# Editing a minibinder against an F5/8 type C domain-containing protein

The target was an F5/8 type C domain-containing protein: MLPENLTAVVARNEIWTGESATEPYEAGWAKEAVVFVRALKEPKGALPKARIEISADGMHWAPEGSEFALPGAKDAVVFQRVAHFGNFLRVAASLPTGAEIVVLVTLHLKA

The starting binder was: HREAERVKRILREFLRELIRSKRDERYKVGNFILRRRGNYIELQVGNTVYVFNVKNEERAIRDIDDIVEEYYEEQ

A model of the two together, with the target as the first chain:
């Protein structure tokens, strides 16, 4: 039975430094998603924007085009809507030296 | 919680089997489904799926234990 909606936790309590990305999620059954990012601790340093990436095979990634600010304070939550993403979906960021954020990243997917 | 301890032990065994077998199998205990999809392990409870990389077995064990404990605390 195909789900009508699903919450996928693709990074749980992950420390993001440097080149970081969520575990890929095979979301081809879904038409749209809302991506949520919560900072679990006070972030450090200069935070970049996060970006949405998509992939046909889960191994080779292209930018979807959406970018959004990472949460800037402990327990802050940000979101980004994305649709037409094809199959695999992930959230990525390139953190500069000295920057760190501990994240919870969820995808709320709807068919 | 006696049930939480049972579920954690069983899920740990299932996790080891999924990682060693390299097969896309699924196992169920209580309200939890543990399955392998390629290089990823998924733990599902209700409408939520937690995604782990097979290369991070120790991390997955810790996270699964936390998730199961949180689940039974809320019951």

All structures and binding outcomes described here were computed predictions, and none was measured in an experiment.

## N to G at position 47 and N to H at position 53

The binder's loop residue N47 hydrogen-bonded to target N5 and, backbone to backbone, to T7, while N53 in strand 4 grazed target E23. Predicted binding was weaker than for the starting design, which remained the reference. G47 kept only the T7 bond, and H53 stayed marginal. Losing the bonds to N5 was a plausible cause, though neither edit was isolated.

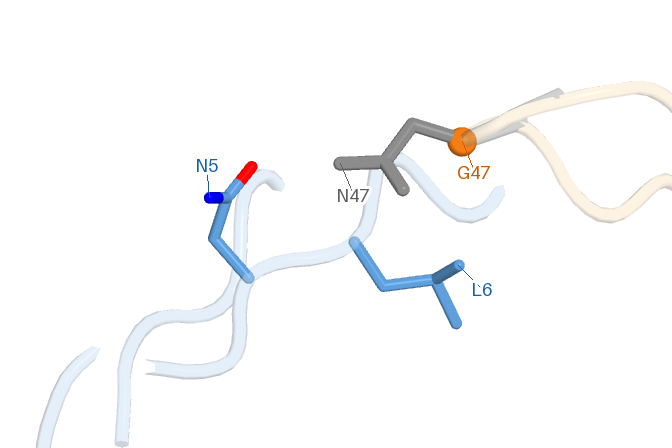
N to G at position 47 near target N5 and L6, with the old side chain gray, the new residue orange and the target blue. Each close-up shows one of several predicted models, with close polar atoms joined by dashes; a bond that most other predictions lack is treated as absent in the text.

## Y to Q at position 40

In binder strand 3, Y40 rested against target E23 and P24. The edit strengthened predicted binding, and this mutant became the reference. Q40 hydrogen-bonded to E23 and the backbone of P24, suggesting that this target loop suited an amide better than a ring. The gain came although binder V51 lost target V10 and binder R59 lost its salt bridge to target E14.

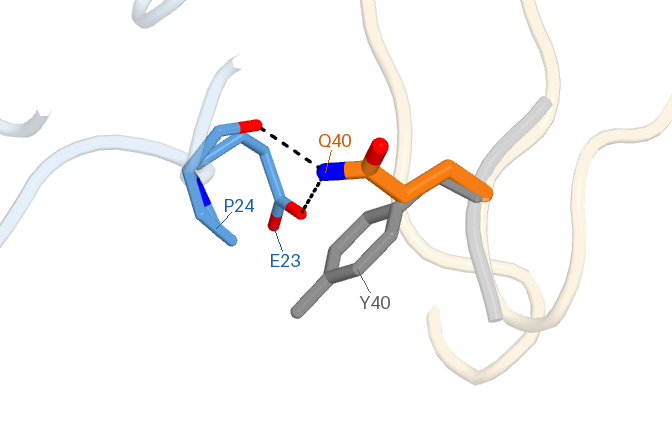
Y to Q at position 40, beside target E23 and P24.

## T to N at position 48 and E to Q at position 70

Binder T48, in strand 4, lay against target T7, and E70, in helix 2, formed a salt bridge with target R12. Predicted binding was much weaker. N48 scarcely reached T7, and Q70 made no lasting contact. The loss of a branched, strand-favoring residue and of a negative charge may both have mattered.

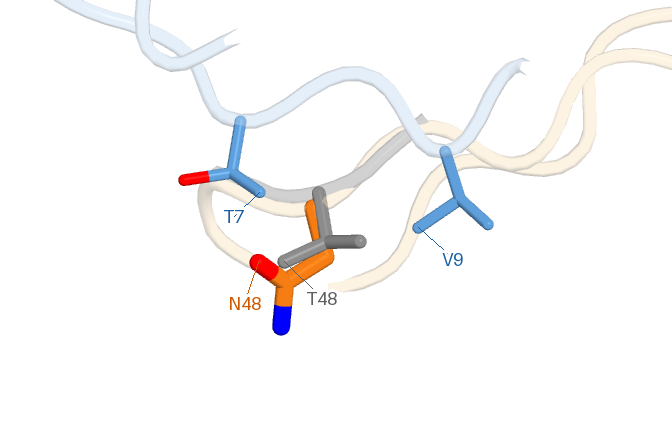
T to N at position 48, with target T7 and V9.

## Q to F at position 40 and I to D at position 67

Binder Q40 hydrogen-bonded to target E23 and P24, while I67 in helix 2 leaned on target R12. This mutant was predicted to bind far more weakly than the reference. F40 offered only packing. D67 formed a salt bridge with R12, but binder D66 lost its own, and contacts with target N5 and T7 loosened. The new charge pair apparently could not repay those losses.

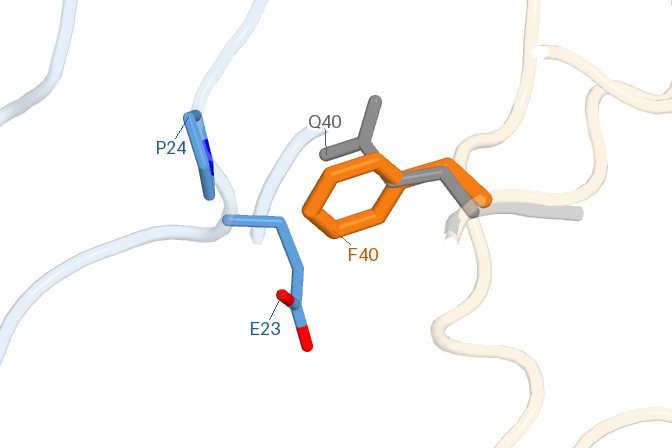
Q to F at position 40, near target E23 and P24.

## E to D at position 42 and I to H at position 67

E42 in binder strand 3 brushed target Y25, and I67 packed against target R12. Together the edits greatly weakened predicted binding. D42 had no stable contact. H67 still touched R12, but binder Y50 and E70 lost their hold on it, and Q40 lost its bond to target E23. Histidine may have disturbed the arrangement around the arginine.

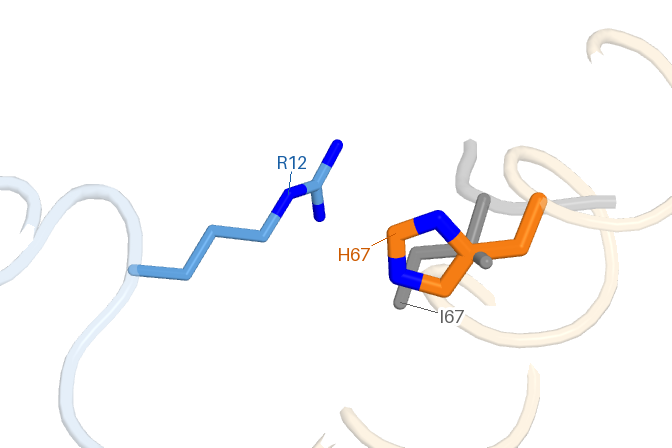
I to H at position 67, beside target R12.

## N to D at position 31

N31 sat in a binder loop without a persistent target contact. Predicted binding was essentially unchanged, and the edit was not kept. D31 also found no partner, so the added charge probably lay too far away to matter.

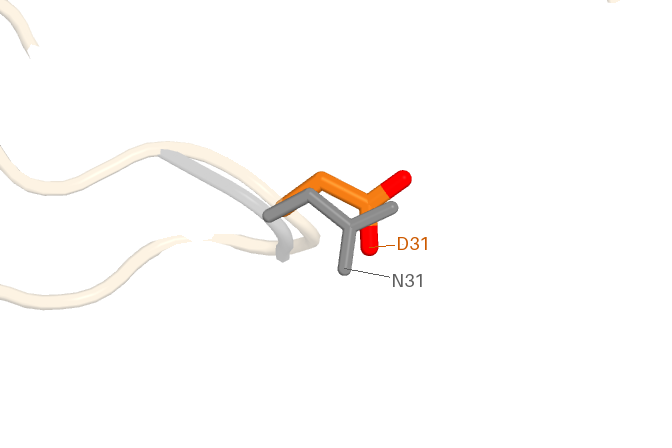
N to D at position 31, with no target residue near enough to draw.

## F to L at position 52 and N to R at position 53

Both binder residues, in strand 4, only skimmed target E23. The mutant had weaker predicted binding. R53 gained a salt bridge with target E14 and a hydrogen bond to the R12 backbone, but L52 made no lasting contact and binder Q40 lost its bond to E23. The F52 ring may have supported the neighboring interface indirectly.

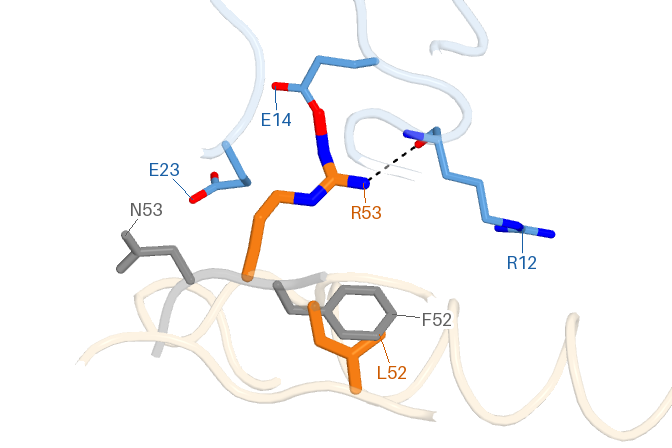
N to R at position 53 and F to L at position 52, with target R12, E14 and E23.

## N to Y at position 53 and D to W at position 63

Binder N53 lay at the fringe of target E23, and D63 in helix 2 paired with the charge of target R12. Predicted binding became far weaker. Y53 remained peripheral, while W63 replaced the salt bridge with packing. Binder R59 lost its bonds to the target backbone at R12 and N13, and V51 left E23. The bulky indole may have displaced the helix.

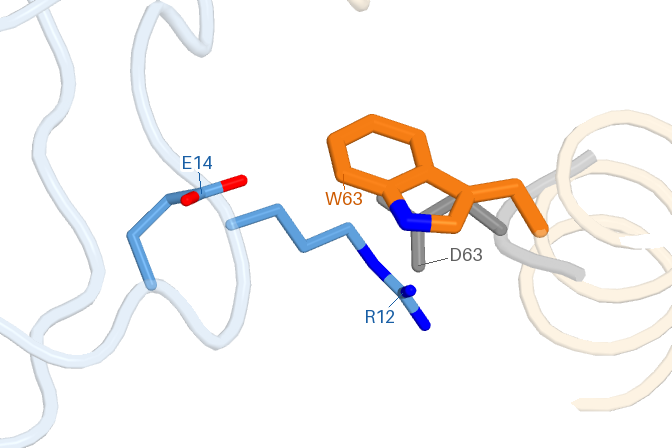
D to W at position 63, near target R12 and E14.

## R to Y at position 37 and N to D at position 47

R37 in binder strand 2 formed a salt bridge with target E26, and N47 bonded to target N5 and T7. Much weaker binding was predicted. Y37 had no steady partner, and D47 retained only the backbone bond to T7. Each edit removed a polar interaction, so either could have been responsible.

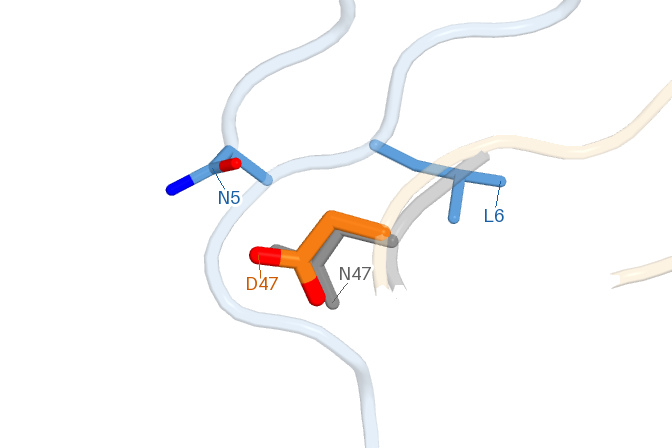
N to D at position 47, with target N5 and L6.

## T to H at position 48 and F to I at position 52

Binder T48 packed against target T7, whereas F52 hardly met target E23. Predicted binding was weaker than the reference's. H48 still contacted T7, I52 disengaged, and binder Q40 lost its E23 bond, as in the earlier replacement of F52. Gains at target V10, E14 and E26 did not compensate, again hinting at a supporting role for the ring.

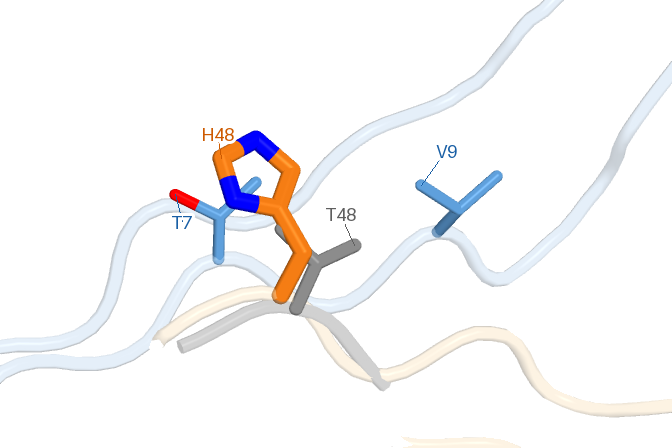
T to H at position 48, beside target T7 and V9.

## D to P at position 63

Binder D63 made a salt bridge with target R12. This edit alone weakened predicted binding. P63 barely reached R12, binder D66 lost its salt bridge too, and R59 released the target backbone. Proline lacks both the charge and a backbone NH, so it probably distorted helix 2 as well as removing a contact.

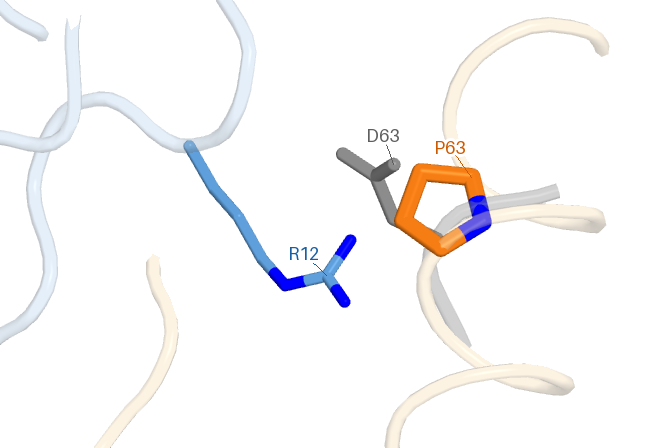
D to P at position 63, next to target R12.

## Y to T at position 50 and V to R at position 51

In binder strand 4, Y50 covered target V9 and R12, while V51 paired with the V9 backbone and nestled against target E23 and Y25. The pair of edits left predicted binding much weaker. T50 touched only V9, and R51 only Y25, without the backbone bond. Binder R37 and Q40 also lost their polar contacts. Arginine was probably too large for the valine's site, although the edit at 50 may have contributed.

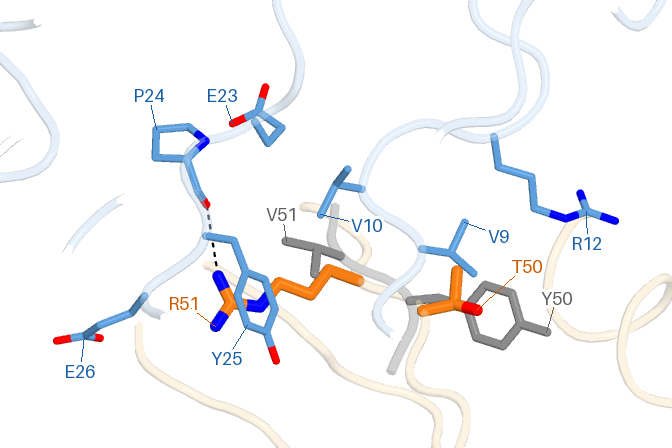
V to R at position 51 and Y to T at position 50, among target residues including V9, R12, E23 and Y25.

## R to L at position 37 and E to K at position 70

Binder R37 and E70 formed salt bridges with target E26 and R12, respectively. Binding was predicted to be weaker. L37 lost touch with the target, and K70 put a positive charge near R12. Poorer charge complementarity at both sites was the likely explanation.

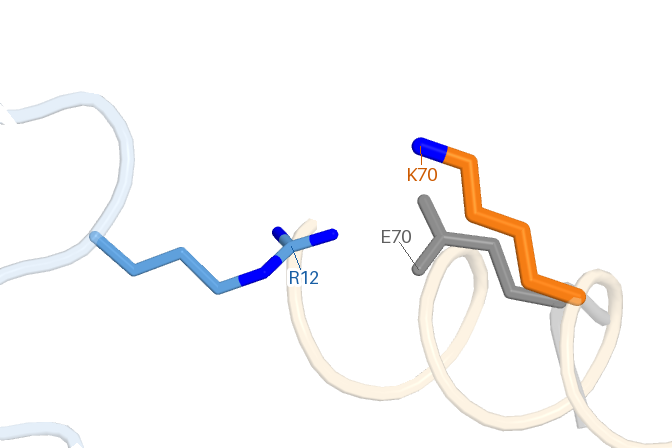
E to K at position 70, near target R12.

## V to H at position 51 and R to Q at position 59

Binder V51 contacted target V9, E23 and Y25, and R59 in helix 2 hydrogen-bonded to the target backbone at R12 and N13. Predicted binding was far weaker. The binder could not be placed reliably, so no new contacts were available to explain the result.

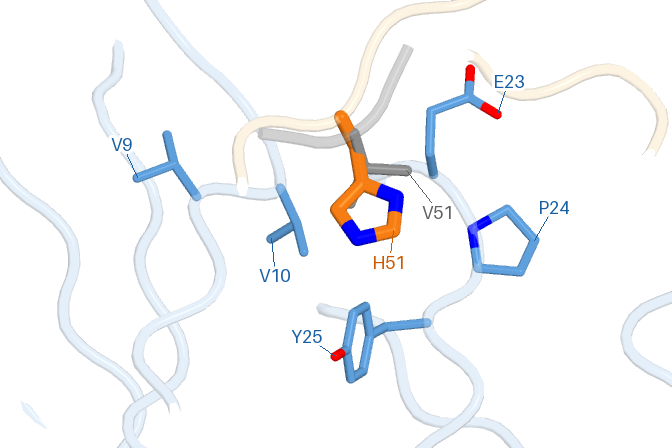
V to H at position 51, with target V9, V10 and E23 to Y25.

## Y to L at position 50 and N to R at position 53

Binder Y50 lay against target V9 and R12, and N53 lightly touched target E23. This combination gave much weaker predicted binding. L50 kept both partners and R53 formed a salt bridge with E23, but binder I67 left R12 and N47 lost a bond to target N5. Leucine may have altered the packing around R12, though the contacts did not clearly explain so large a decline.

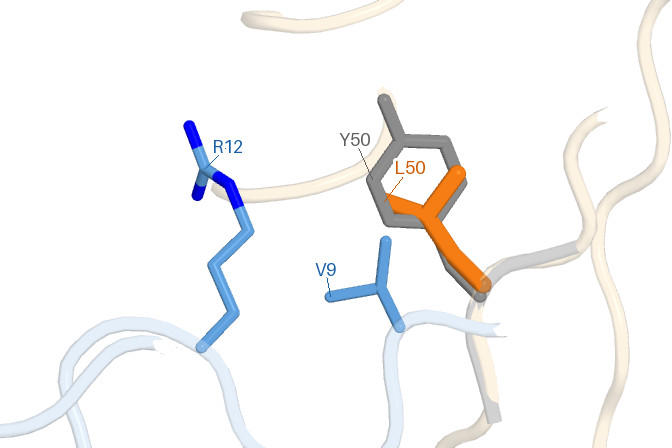
Y to L at position 50, beside target V9 and R12.

## Q to F at position 40 and N to K at position 53

Binder Q40 hydrogen-bonded to target E23 and P24, with N53 just reaching E23. Predicted binding came out weaker. F40 packed against the loop, and K53 formed a salt bridge with E23. That bridge apparently did not replace glutamine's hydrogen bonds, consistent with the other aromatic variants at 40.

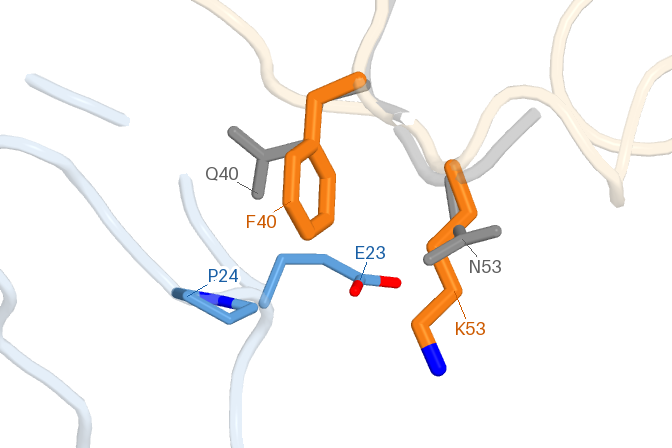
Q to F at position 40 and N to K at position 53, near target E23 and P24.

## V to L at position 49 and N to T at position 53

V49 in binder strand 4 packed against target L6 and paired with the backbone of T7 and V9, while N53 grazed target E23. The edits weakened predicted binding. L49 kept these contacts and reached target Y25, which binder V51 lost, and T53 hydrogen-bonded to E23. Leucine may have crowded V51, but the contacts gave no firm explanation.

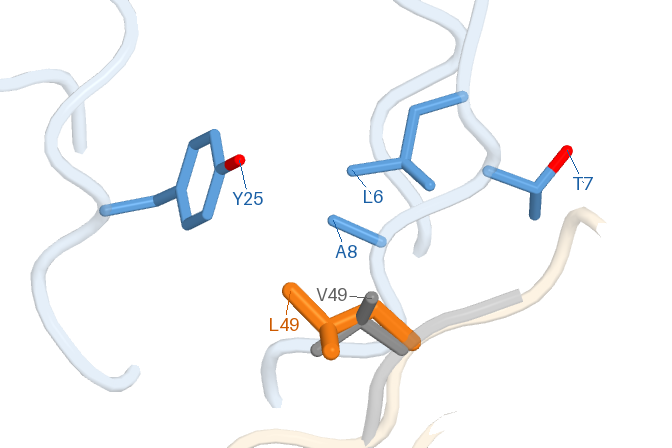
V to L at position 49, with target L6, T7, A8 and Y25.

## E to F at position 70

Binder E70 supplied a salt bridge to target R12. With phenylalanine there, predicted binding was weaker. F70 made no stable contact, suggesting that the acid had been useful in this reference and that a nonpolar ring found nothing to pack against.

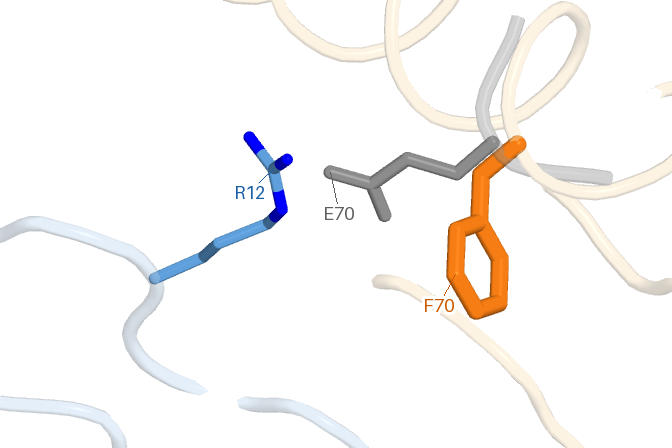
E to F at position 70, with target R12.

## Y to D at position 50 and R to K at position 59

Binder Y50 rested on target V9 and R12, and R59 bonded to the target backbone at R12 and N13. Predicted binding was stronger, and the mutant became the reference. D50 kept V9 and formed a salt bridge with R12. K59 retained the R12 backbone bond, lost N13, and added packing and a salt bridge with target E14.

Binder D63, D66 and E70 gave up their salt bridges to R12, although D63 now packed against it and N53 against target E23. An acid on the paired strand may have served R12 better than those on the helix, but neither edit was tested alone.

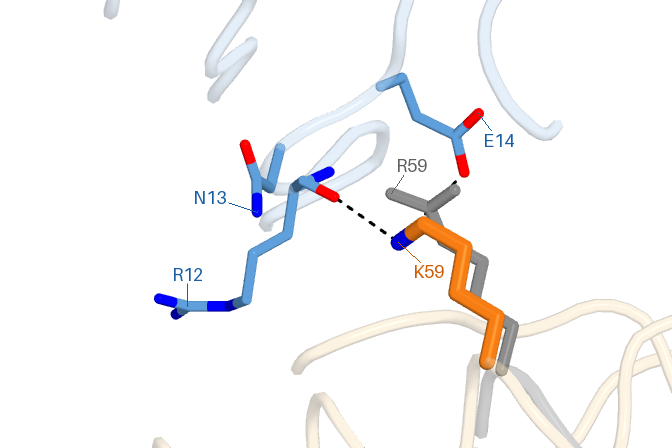
R to K at position 59, beside target R12, N13 and E14.

## The final design

The best design carried Y to Q at position 40, Y to D at position 50 and R to K at position 59. Its interface was modelled confidently, and its predicted binding was much stronger than that of the start.

Its sequence was: HREAERVKRILREFLRELIRSKRDERYKVGNFILRRRGNQIELQVGNTVDVFNVKNEEKAIRDIDDIVEEYYEEQ

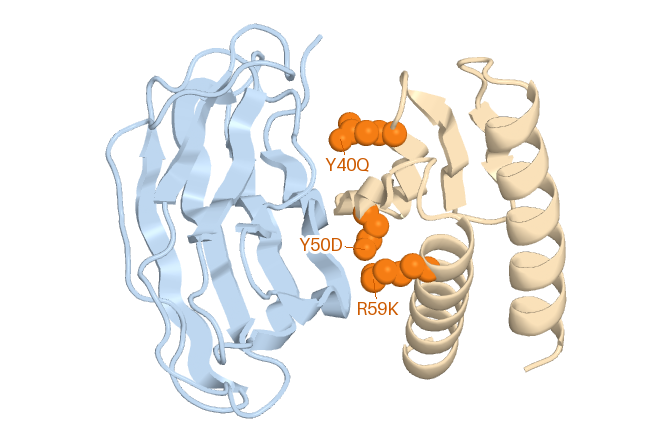
The final complex, with the target pale blue, the binder pale orange and the changed side chains as orange spheres.

## What this target wants from a binder

The predictions favored backbone pairing of binder positions 47, 49 and 51 with target T7 and V9. Asparagine at 47 reached target N5, and compact, branched side chains suited 48, 49 and 51. Mutants with larger residues at those strand positions, or without F52, had weaker predicted binding, though each carried a second edit.

Toward the target loop from E23 to E26, the predictions preferred glutamine over an aromatic ring at binder position 40, and arginine at 37. New polar contacts from position 53 never rescued a mutant.

Around target R12, the favored binder combined aspartate at 50, lysine at 59 reaching target E14, and isoleucine at 67. The acids at 63 and 70 were worth keeping while Y50 was present, and were not retested afterwards. The predictions argued against proline or tryptophan at 63, polar residues at 67, and a neutral or positive residue at 70. An added salt bridge was no guarantee of stronger predicted binding, and had to be weighed against the contacts lost with it.